Scientist: The target is a bacterial BLUF domain-containing protein: MRTIYQSTDDLGHTLRALKMTKEGHNDPVYMGLVIQDREVLFRTRENSSRDFVLQKIKEFVAGNATSLVSQPA

The binder is an antibody Fv, with heavy (HC) and light (LC) chains each numbered sequentially: VH: EVQLVESGAEVKKPGSSVKVSCKASGGTSDDLAITWVRQAPGQGLEWVGGFVSVLGLENYAQKFQGRVTITADESTSTAYMELTSLTSEDTAVYYCARHKGGLFIGLDPWGQGTLVTVSS VL: DIQLTQSPSSLSASVGDRVTITCQASQDIFYSLNWYQQKPGKAPNLLIYDADTLQTGVPSRFRGSGSGTDFTFTISSLQPEDIATYYCQQGVGSRHTFGQGTRLEIK

The predicted pose of the binder on its target:
Amino acid sequence: MRTIYQSTDDLGHTLRALKMTKEGHNDPVYMGLVIQDREVLFRTRENSSRDFVLQKIKEFVAGNATSLVSQPA
Amino acid sequence: EVQLVESGAEVKKPGSSVKVSCKASGGTSDDLAITWVRQAPGQGLEWVGGFVSVLGLENYAQKFQGRVTITADESTSTAYMELTSLTSEDTAVYYCARHKGGLFIGLDPWGQGTLVTVSS
Amino acid sequence: DIQLTQSPSSLSASVGDRVTITCQASQDIFYSLNWYQQKPGKAPNLLIYDADTLQTGVPSRFRGSGSGTDFTFTISSLQPEDIATYYCQQGVGSRHTFGQGTRLEIK
């Protein structure tokens, strides 16, 4: 597991994307996190698309996404 | 593939401290994302605290704030939980468990548990 | 702090029965709810994570569903080896909590 993207906005949100190996999968999976003040405000499910998880954490911070979206593994 | 082995049972007097170790071994090189859960006799599971090294976060249940310290030694793949100012209410089995994928997801695997008995 | 309330606290059922246990969170935890089985004298064992994802090696008779605040755990056909206490657990945010447990017995 490793961080492949991280940025912090003007409001103190840290947007982070992680690359991981999932048991039973040949390809890596990704997870996005939004962190503020030692709290995880939002987490994506595991997803095969890096760009999808990045989009979801950016949407959460912008106020466009309020829930996790289910994705096929 | 990852196995967690905890230190042996301990008998402690009230007012003392205990330090339980949890050594990770097996075929992975993932970070030490260890959490600690205790269970008093006949009772449910109670989260004590945990550390996710990749996030640099350690958190404690409010009940234990100020009495518990969770640390890790990456060179030995060993996590530690120290609980101070023990009372008989702290008598429990103390489990270590690993966060799946090194994150705040489900806990797998679990250590075998360490019985800590606090009696005068 | 997020509270998790399991229902029922205990349950008796016959082999072959469908068993349903619920877990209600005091606030929205999205999909971040896990289910564990604990047999007497043993460490808990992860069955389901992220509400509905079956852990590798867990029999397909176990299933989870739900999101937000209301979650359900089901055993489609109870087996003798399923006698255990079952716990839900949330792991979102900075602190984690467990439900109080559901004790499952055979009639």

What is the site like?

Colleague: It is mostly strands and loops. The target's M1, L18, M20, M31 and V40 offer hydrophobic surface, beside its charged R38, E39, R43 and R45. At the start, HC L103 lies across the hydrophobic patch, while LC D50 and D52 form salt bridges with target R43 and R45. Every structure and outcome here is a prediction from a modeled interface, not a measurement.

Scientist: The first design has HC L55->E and N59->R, in CDR-H2. L55 grazes target R16, L33 and I35, and N59 grazes target R38. What happens?

Colleague: The pair is predicted to be deleterious, so the starting design remains the parent. E55 rests against target R38. R59 hydrogen-bonds to that residue's backbone but brings like charges together, a possible cost. LC S94 also loses its hydrogen bond to target E39.

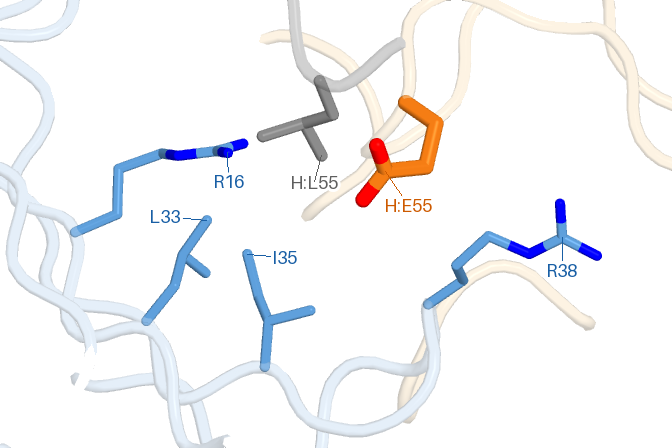
HC L55->E near target R16, L33, I35 and R38, with the old side chain gray, the new one orange and target residues blue. The close-ups each come from a single predicted structure, whose polar contacts are dashed; only those that persist from model to model count as bonds in the text.

Scientist: What about HC N59->W with LC S94->K, the CDR-L3 serine bonded to target E39?

Colleague: That is predicted to be neutral, and the parent stays. W59 hydrogen-bonds to the target R38 backbone. K94 contacts target E39 and bonds to it through backbone, without the salt bridge their charges might suggest.

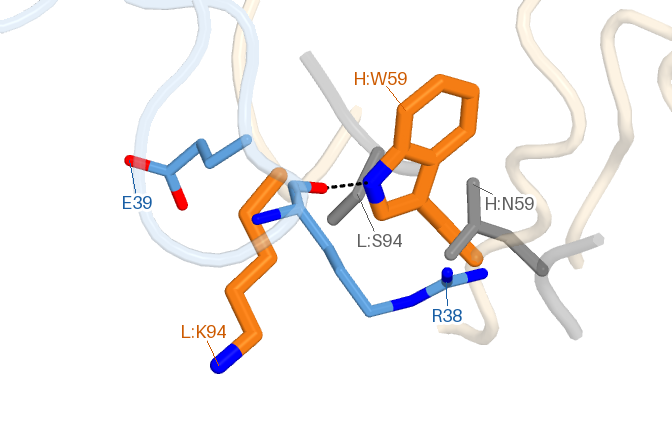
LC S94->K and HC N59->W with target R38 and E39.

Scientist: And HC L55->F with LC S94->A, replacing that lightly touching leucine and the same serine?

Colleague: The prediction is level with the parent. F55 lies against target M1, R16 and L18, while A94 gives up the hydrogen bond. The changes may offset each other, or neither may matter much.

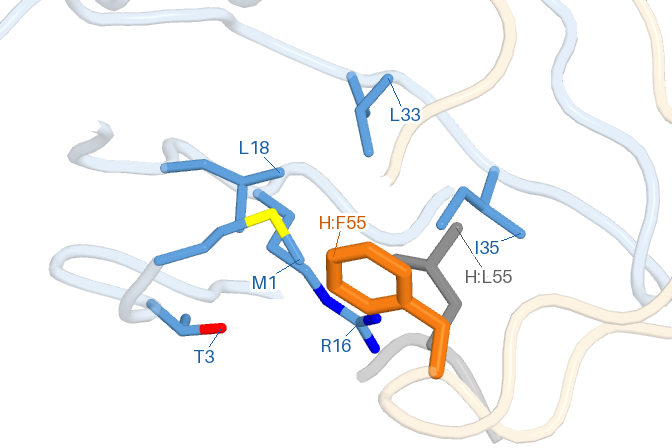
HC L55->F among target M1, R16, L18, L33 and I35.

Scientist: Next come HC V54->L in CDR-H2 and LC G93->I in CDR-L3. V54 touches target M1, and G93 skims target E39 and V40.

Colleague: The predicted effect is neutral. L54 keeps M1 and gains a backbone hydrogen bond to target R16, and I93 settles against V40. The extra bulk seems tolerated, but it is not carried forward.

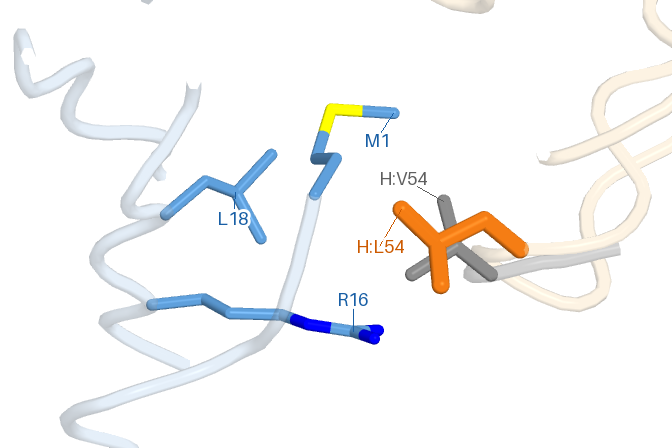
HC V54->L beside target M1, R16 and L18.

Scientist: How about HC E58->D in CDR-H2 and G101->S in CDR-H3? E58 brushes target R38, and G101 brushes target M1 and M20.

Colleague: They leave predicted binding about the same. D58 forms a salt bridge with R38, and S101 stays peripheral. The contacts don't explain why the new bridge brings no gain.

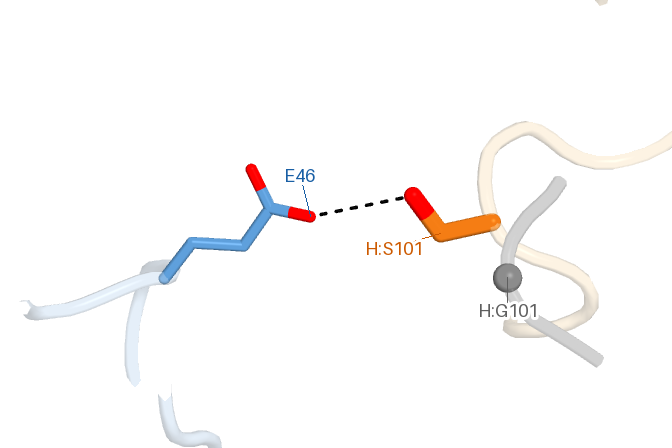
HC G101->S near target E46.

Scientist: Suppose that glycine changes as HC G101->R, together with I105->V, whose isoleucine in CDR-H3 touches target M31.

Colleague: This is also predicted to be neutral, so the parent is unchanged. R101 reaches target M20, K22 and E23, bonds to the T21 backbone and pairs with E46. V105 touches target M31 and R43. Immobilizing and desolvating an arginine may cost as much as its contacts return.

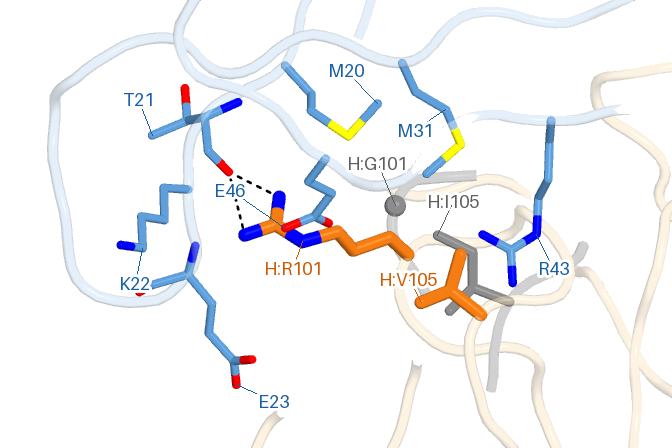
HC G101->R and I105->V with target M20, K22, E23, M31, R43 and E46.

Scientist: In CDR-L1, LC F30 only grazes target L41, and Y31 lies against target R45. What do F30->Y and Y31->F do?

Colleague: This design is predicted to bind more tightly and becomes the parent. Y30 meets target F42 and F60, while F31 spreads along target R43, T44 and R45. Aromatic rings suit both phenylalanines and the flat faces of arginines. Elsewhere, HC G56, E58 and N59 engage target R38, though LC S94 loses its bond to E39. The loop may seat better, but neither replacement can be credited alone.

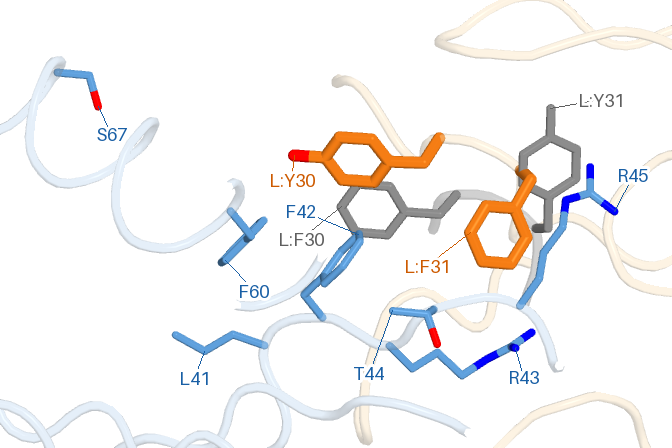
LC F30->Y and Y31->F with target L41, F42, R43, T44, R45 and F60.

Scientist: Then come HC L103->P and LC F31->H. L103, in CDR-H3, covers target M1, L18, M20 and M31, and F31 has that R43 to R45 stretch.

Colleague: The predicted effect is negative, and the parent stands. P103 loses M20, and H31 retains only R45. LC Y30 leaves target F60, and HC E58 and N59 lose their bonds to target R38. Both new side chains probably cover too little hydrophobic surface.

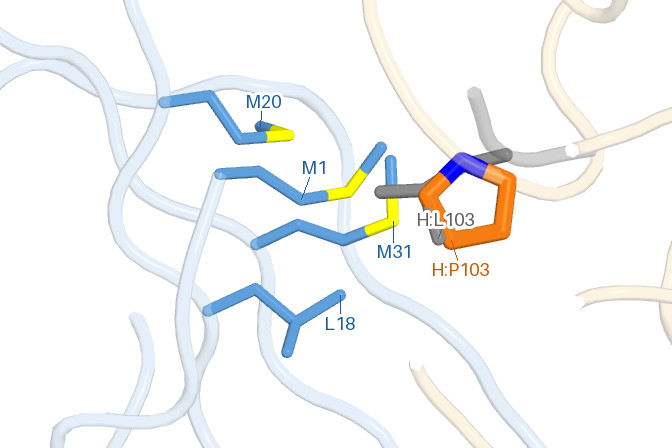
HC L103->P against target M1, L18, M20 and M31.

Scientist: What of HC V54->D and I105->R? In this parent, V54 touches target M1 and has a backbone bond to R16, while I105 contacts target M31, R43 and E46.

Colleague: They come out behind in the prediction. D54 keeps the backbone bond but loses M1. R105 bridges to E46 but leaves M31 and R43, and LC Y30 loses target F42 and F60. Charged groups look like poor substitutes beside these methionines.

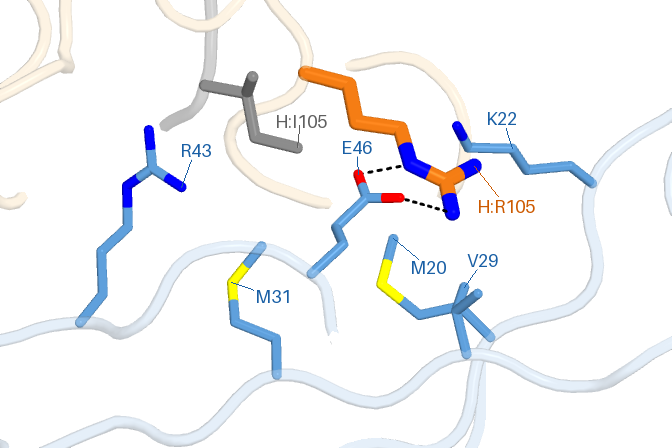
HC I105->R near target M31, R43 and E46.

Scientist: Now HC F104->R in CDR-H3 and LC V92->I in CDR-L3. F104 rests on target V40, and V92 shares a backbone hydrogen bond with target R43.

Colleague: That design is predicted to bind much more weakly. R104 loses V40 and hardly reaches R43, a like charge. I92 contacts target L41 and F42 but lacks the backbone bond. LC S94 also loses its backbone pairing with target V40, and HC E58 and N59 their bonds to R38. Either replacement could be disturbing the fit along this strand.

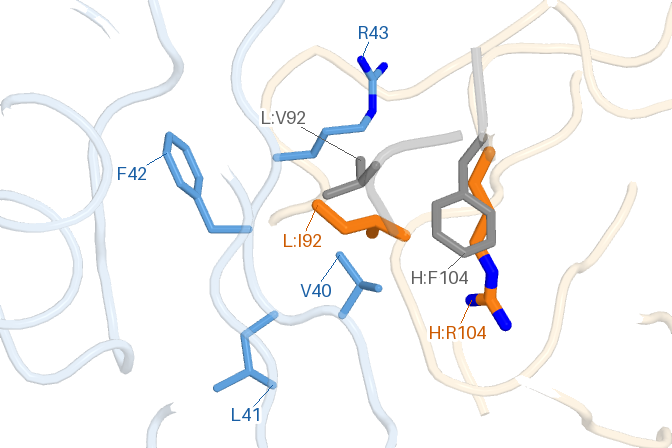
LC V92->I and HC F104->R along target V40, L41, F42 and R43.

Scientist: And HC I105->V with LC S32->A? I105 has target M31, R43 and E46, while S32, in CDR-L1, just skims R43.

Colleague: The pair is predicted to be beneficial, making this the new parent. V105 touches M31 and R43 only lightly, and A32 still skims R43, so the contacts don't explain the gain. Smaller side chains might ease crowding around that arginine. Since V105 was also in a neutral design, it cannot simply take the credit.

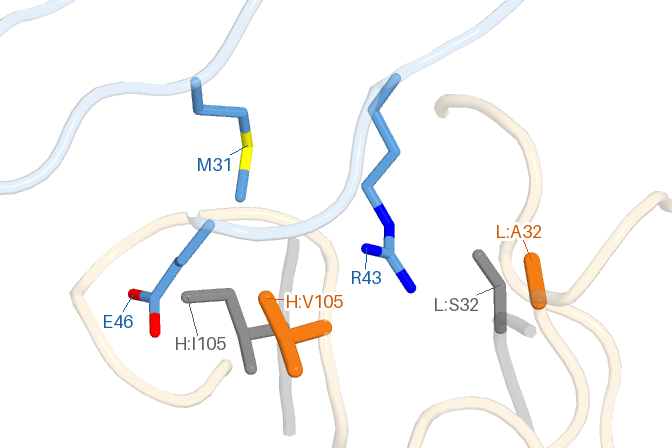
HC I105->V and LC S32->A near target M31, R43 and E46.

Scientist: In CDR-H2, HC G56 has a backbone hydrogen bond to target R38, and L57 leans on the same arginine. How do G56->D and L57->I fare?

Colleague: The prediction hardly moves, and the parent is kept. Both interactions survive, and D56 adds no salt bridge. Isoleucine presumably supplies a similar nonpolar surface for the arginine's long side chain.

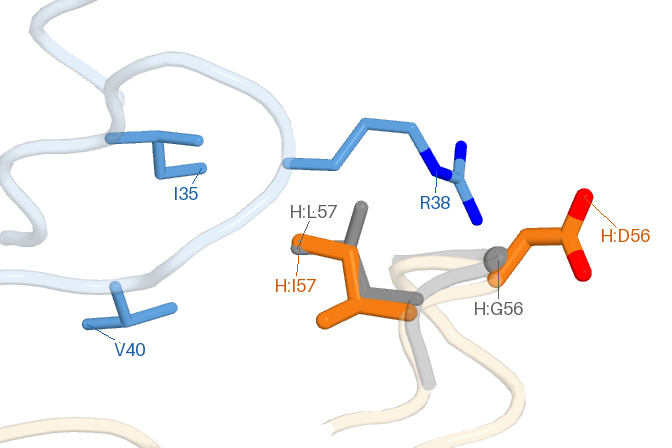
HC G56->D and L57->I with target I35, R38 and V40.

Scientist: What if that backbone-bonded glycine changes as HC G56->S, and LC F31->I replaces the ring along target R43 to R45?

Colleague: The predicted effect is negative. S56 preserves the bond, but I31 contacts only R45, and LC Y30 loses target F60. Histidine at 31 showed the same pattern, which suggests that phenylalanine helps position this loop, though both designs carry another replacement.

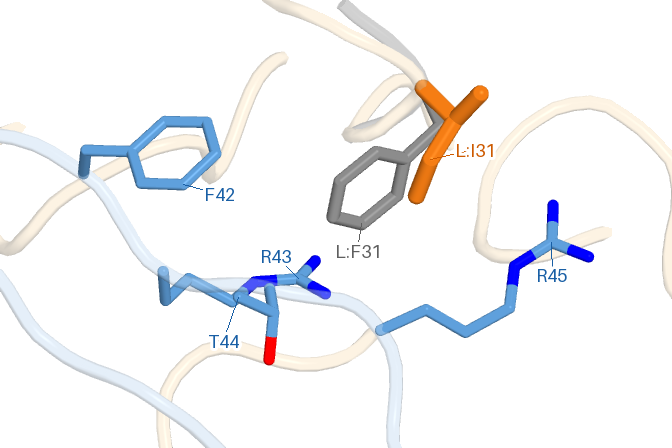
LC F31->I beside target F42, R43, T44 and R45.

Scientist: Consider HC F104->Y with LC G91->A, in CDR-L3. F104 now touches target V40 and R43, and both binder residues have backbone hydrogen bonds to R43.

Colleague: They are predicted to be neutral, so neither is adopted. Both backbone bonds remain, and Y104 keeps V40 while easing off R43. The added hydroxyl and methyl groups appear to fit.

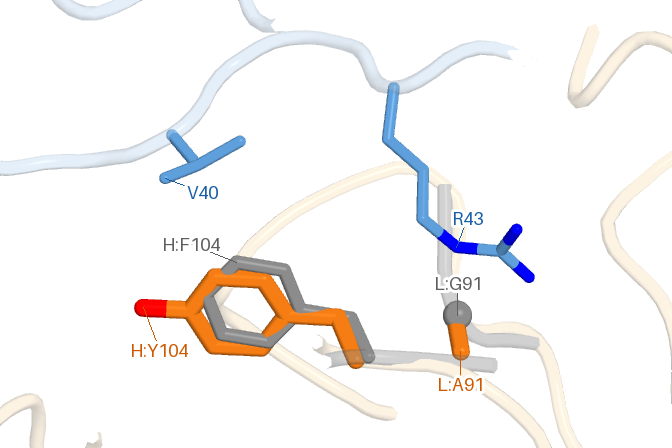
HC F104->Y and LC G91->A with target V40 and R43.

Scientist: And HC L57->D with F104->D, replacing the leucine on target R38 and the ring on target V40 and R43?

Colleague: That falls far behind in the prediction. D57 gains a salt bridge with R38, but D104 keeps only the backbone bond. CDR-H2 also shifts, with HC V54 leaving target M1 and L55 leaving R16 and L33 for I35 and R38. Complementary charge apparently cannot make up for the lost nonpolar contact.

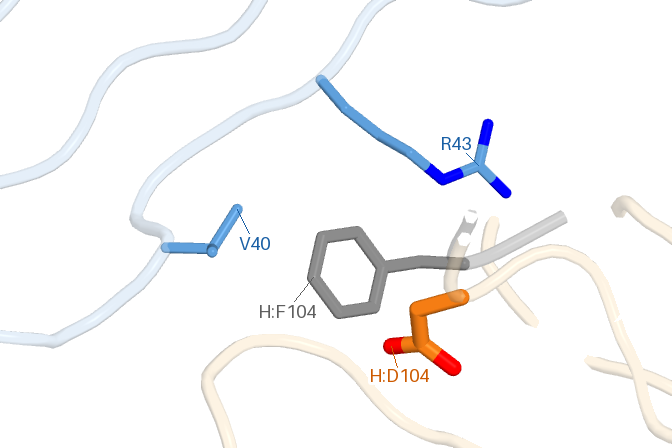
HC F104->D near target V40 and R43.

Scientist: In CDR-L3, LC G93 lightly touches target V40, L41 and F42, and R95 lies against target E39. What about G93->L and R95->Y?

Colleague: They are predicted to be strongly deleterious. L93 contacts L41 and Y95 hydrogen-bonds to E39, but LC Y30 loses target F60, and HC E58 and N59 lose their bonds to R38. The replacements may displace neighboring loops or forfeit a helpful positive charge near E39. Bulk at 93 is not clearly to blame, since isoleucine was tolerated in an earlier parent.

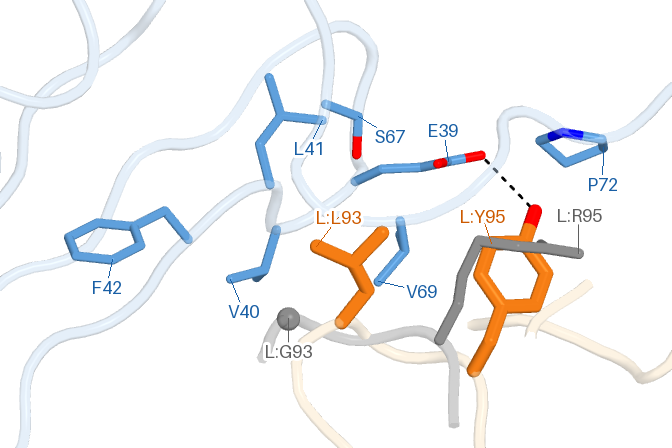
LC G93->L and R95->Y with target E39, V40, L41 and F42.

Scientist: How about HC L57->K and E58->D? L57 leans on target R38, and E58 forms a salt bridge with it.

Colleague: Predicted binding is much weaker. K57 bridges to target E39 and bonds to the R38 backbone, but sits close to that arginine's positive charge. D58 has no lasting contact, and HC G56 loses its bond. Aspartate at 58 reached R38 in an earlier design, so I suspect the lysine or the combination more than length alone.

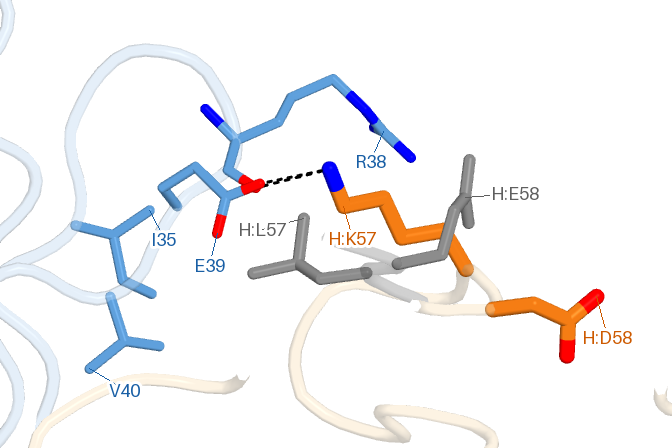
HC L57->K and E58->D with target I35, R38, E39 and V40.

Scientist: And HC L57->I with F104->Y, at the positions touching target R38 and target V40 and R43?

Colleague: The predicted effect is neutral, and the parent stays. I57 keeps R38, and Y104 keeps V40 and the backbone bond to R43, although HC N59 loses its bond to R38. Both positions seem to accept close chemical relatives.

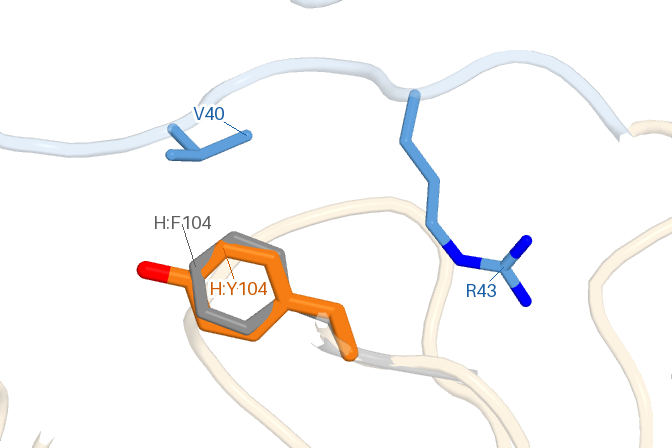
HC F104->Y beside target V40 and R43.

Scientist: Which design is best overall?

Colleague: The one carrying LC F30->Y, Y31->F and S32->A with HC I105->V. It comes out far ahead of the start in the prediction, with moderate confidence in the modeled interface. Its sequence is: VH: EVQLVESGAEVKKPGSSVKVSCKASGGTSDDLAITWVRQAPGQGLEWVGGFVSVLGLENYAQKFQGRVTITADESTSTAYMELTSLTSEDTAVYYCARHKGGLFVGLDPWGQGTLVTVSS VL: DIQLTQSPSSLSASVGDRVTITCQASQDIYFALNWYQQKPGKAPNLLIYDADTLQTGVPSRFRGSGSGTDFTFTISSLQPEDIATYYCQQGVGSRHTFGQGTRLEIK

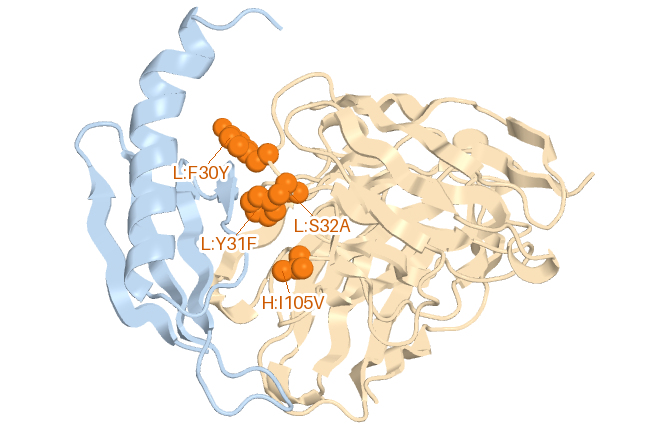
The final complex, with the target pale blue, the binder pale orange and side chains that differ from the start as orange spheres.

Scientist: So what does this target want from a binder?

Colleague: The predictions favor aromatic and hydrophobic coverage, supported by polar bonds. LC Y30 meets target F42 and F60, and LC F31 lines target R43 to R45. Leucine at HC 103 covers the methionine-rich patch, phenylalanine or tyrosine at HC 104 covers target V40, and leucine or isoleucine at HC 57 supports target R38. Small nonpolar residues are favored as a pair at LC 32 and HC 105.

The favored designs also keep the acidic LC D50, LC D52 and HC E58 against the target's arginines, and CDR-L3 backbone bonds to target V40 and R43. The predictions argue against charges at HC 54, 57, 104 and 105, and against histidine or isoleucine at LC 31, although all these come from paired replacements. Above all, they discourage trading an established hydrophobic contact for a new salt bridge.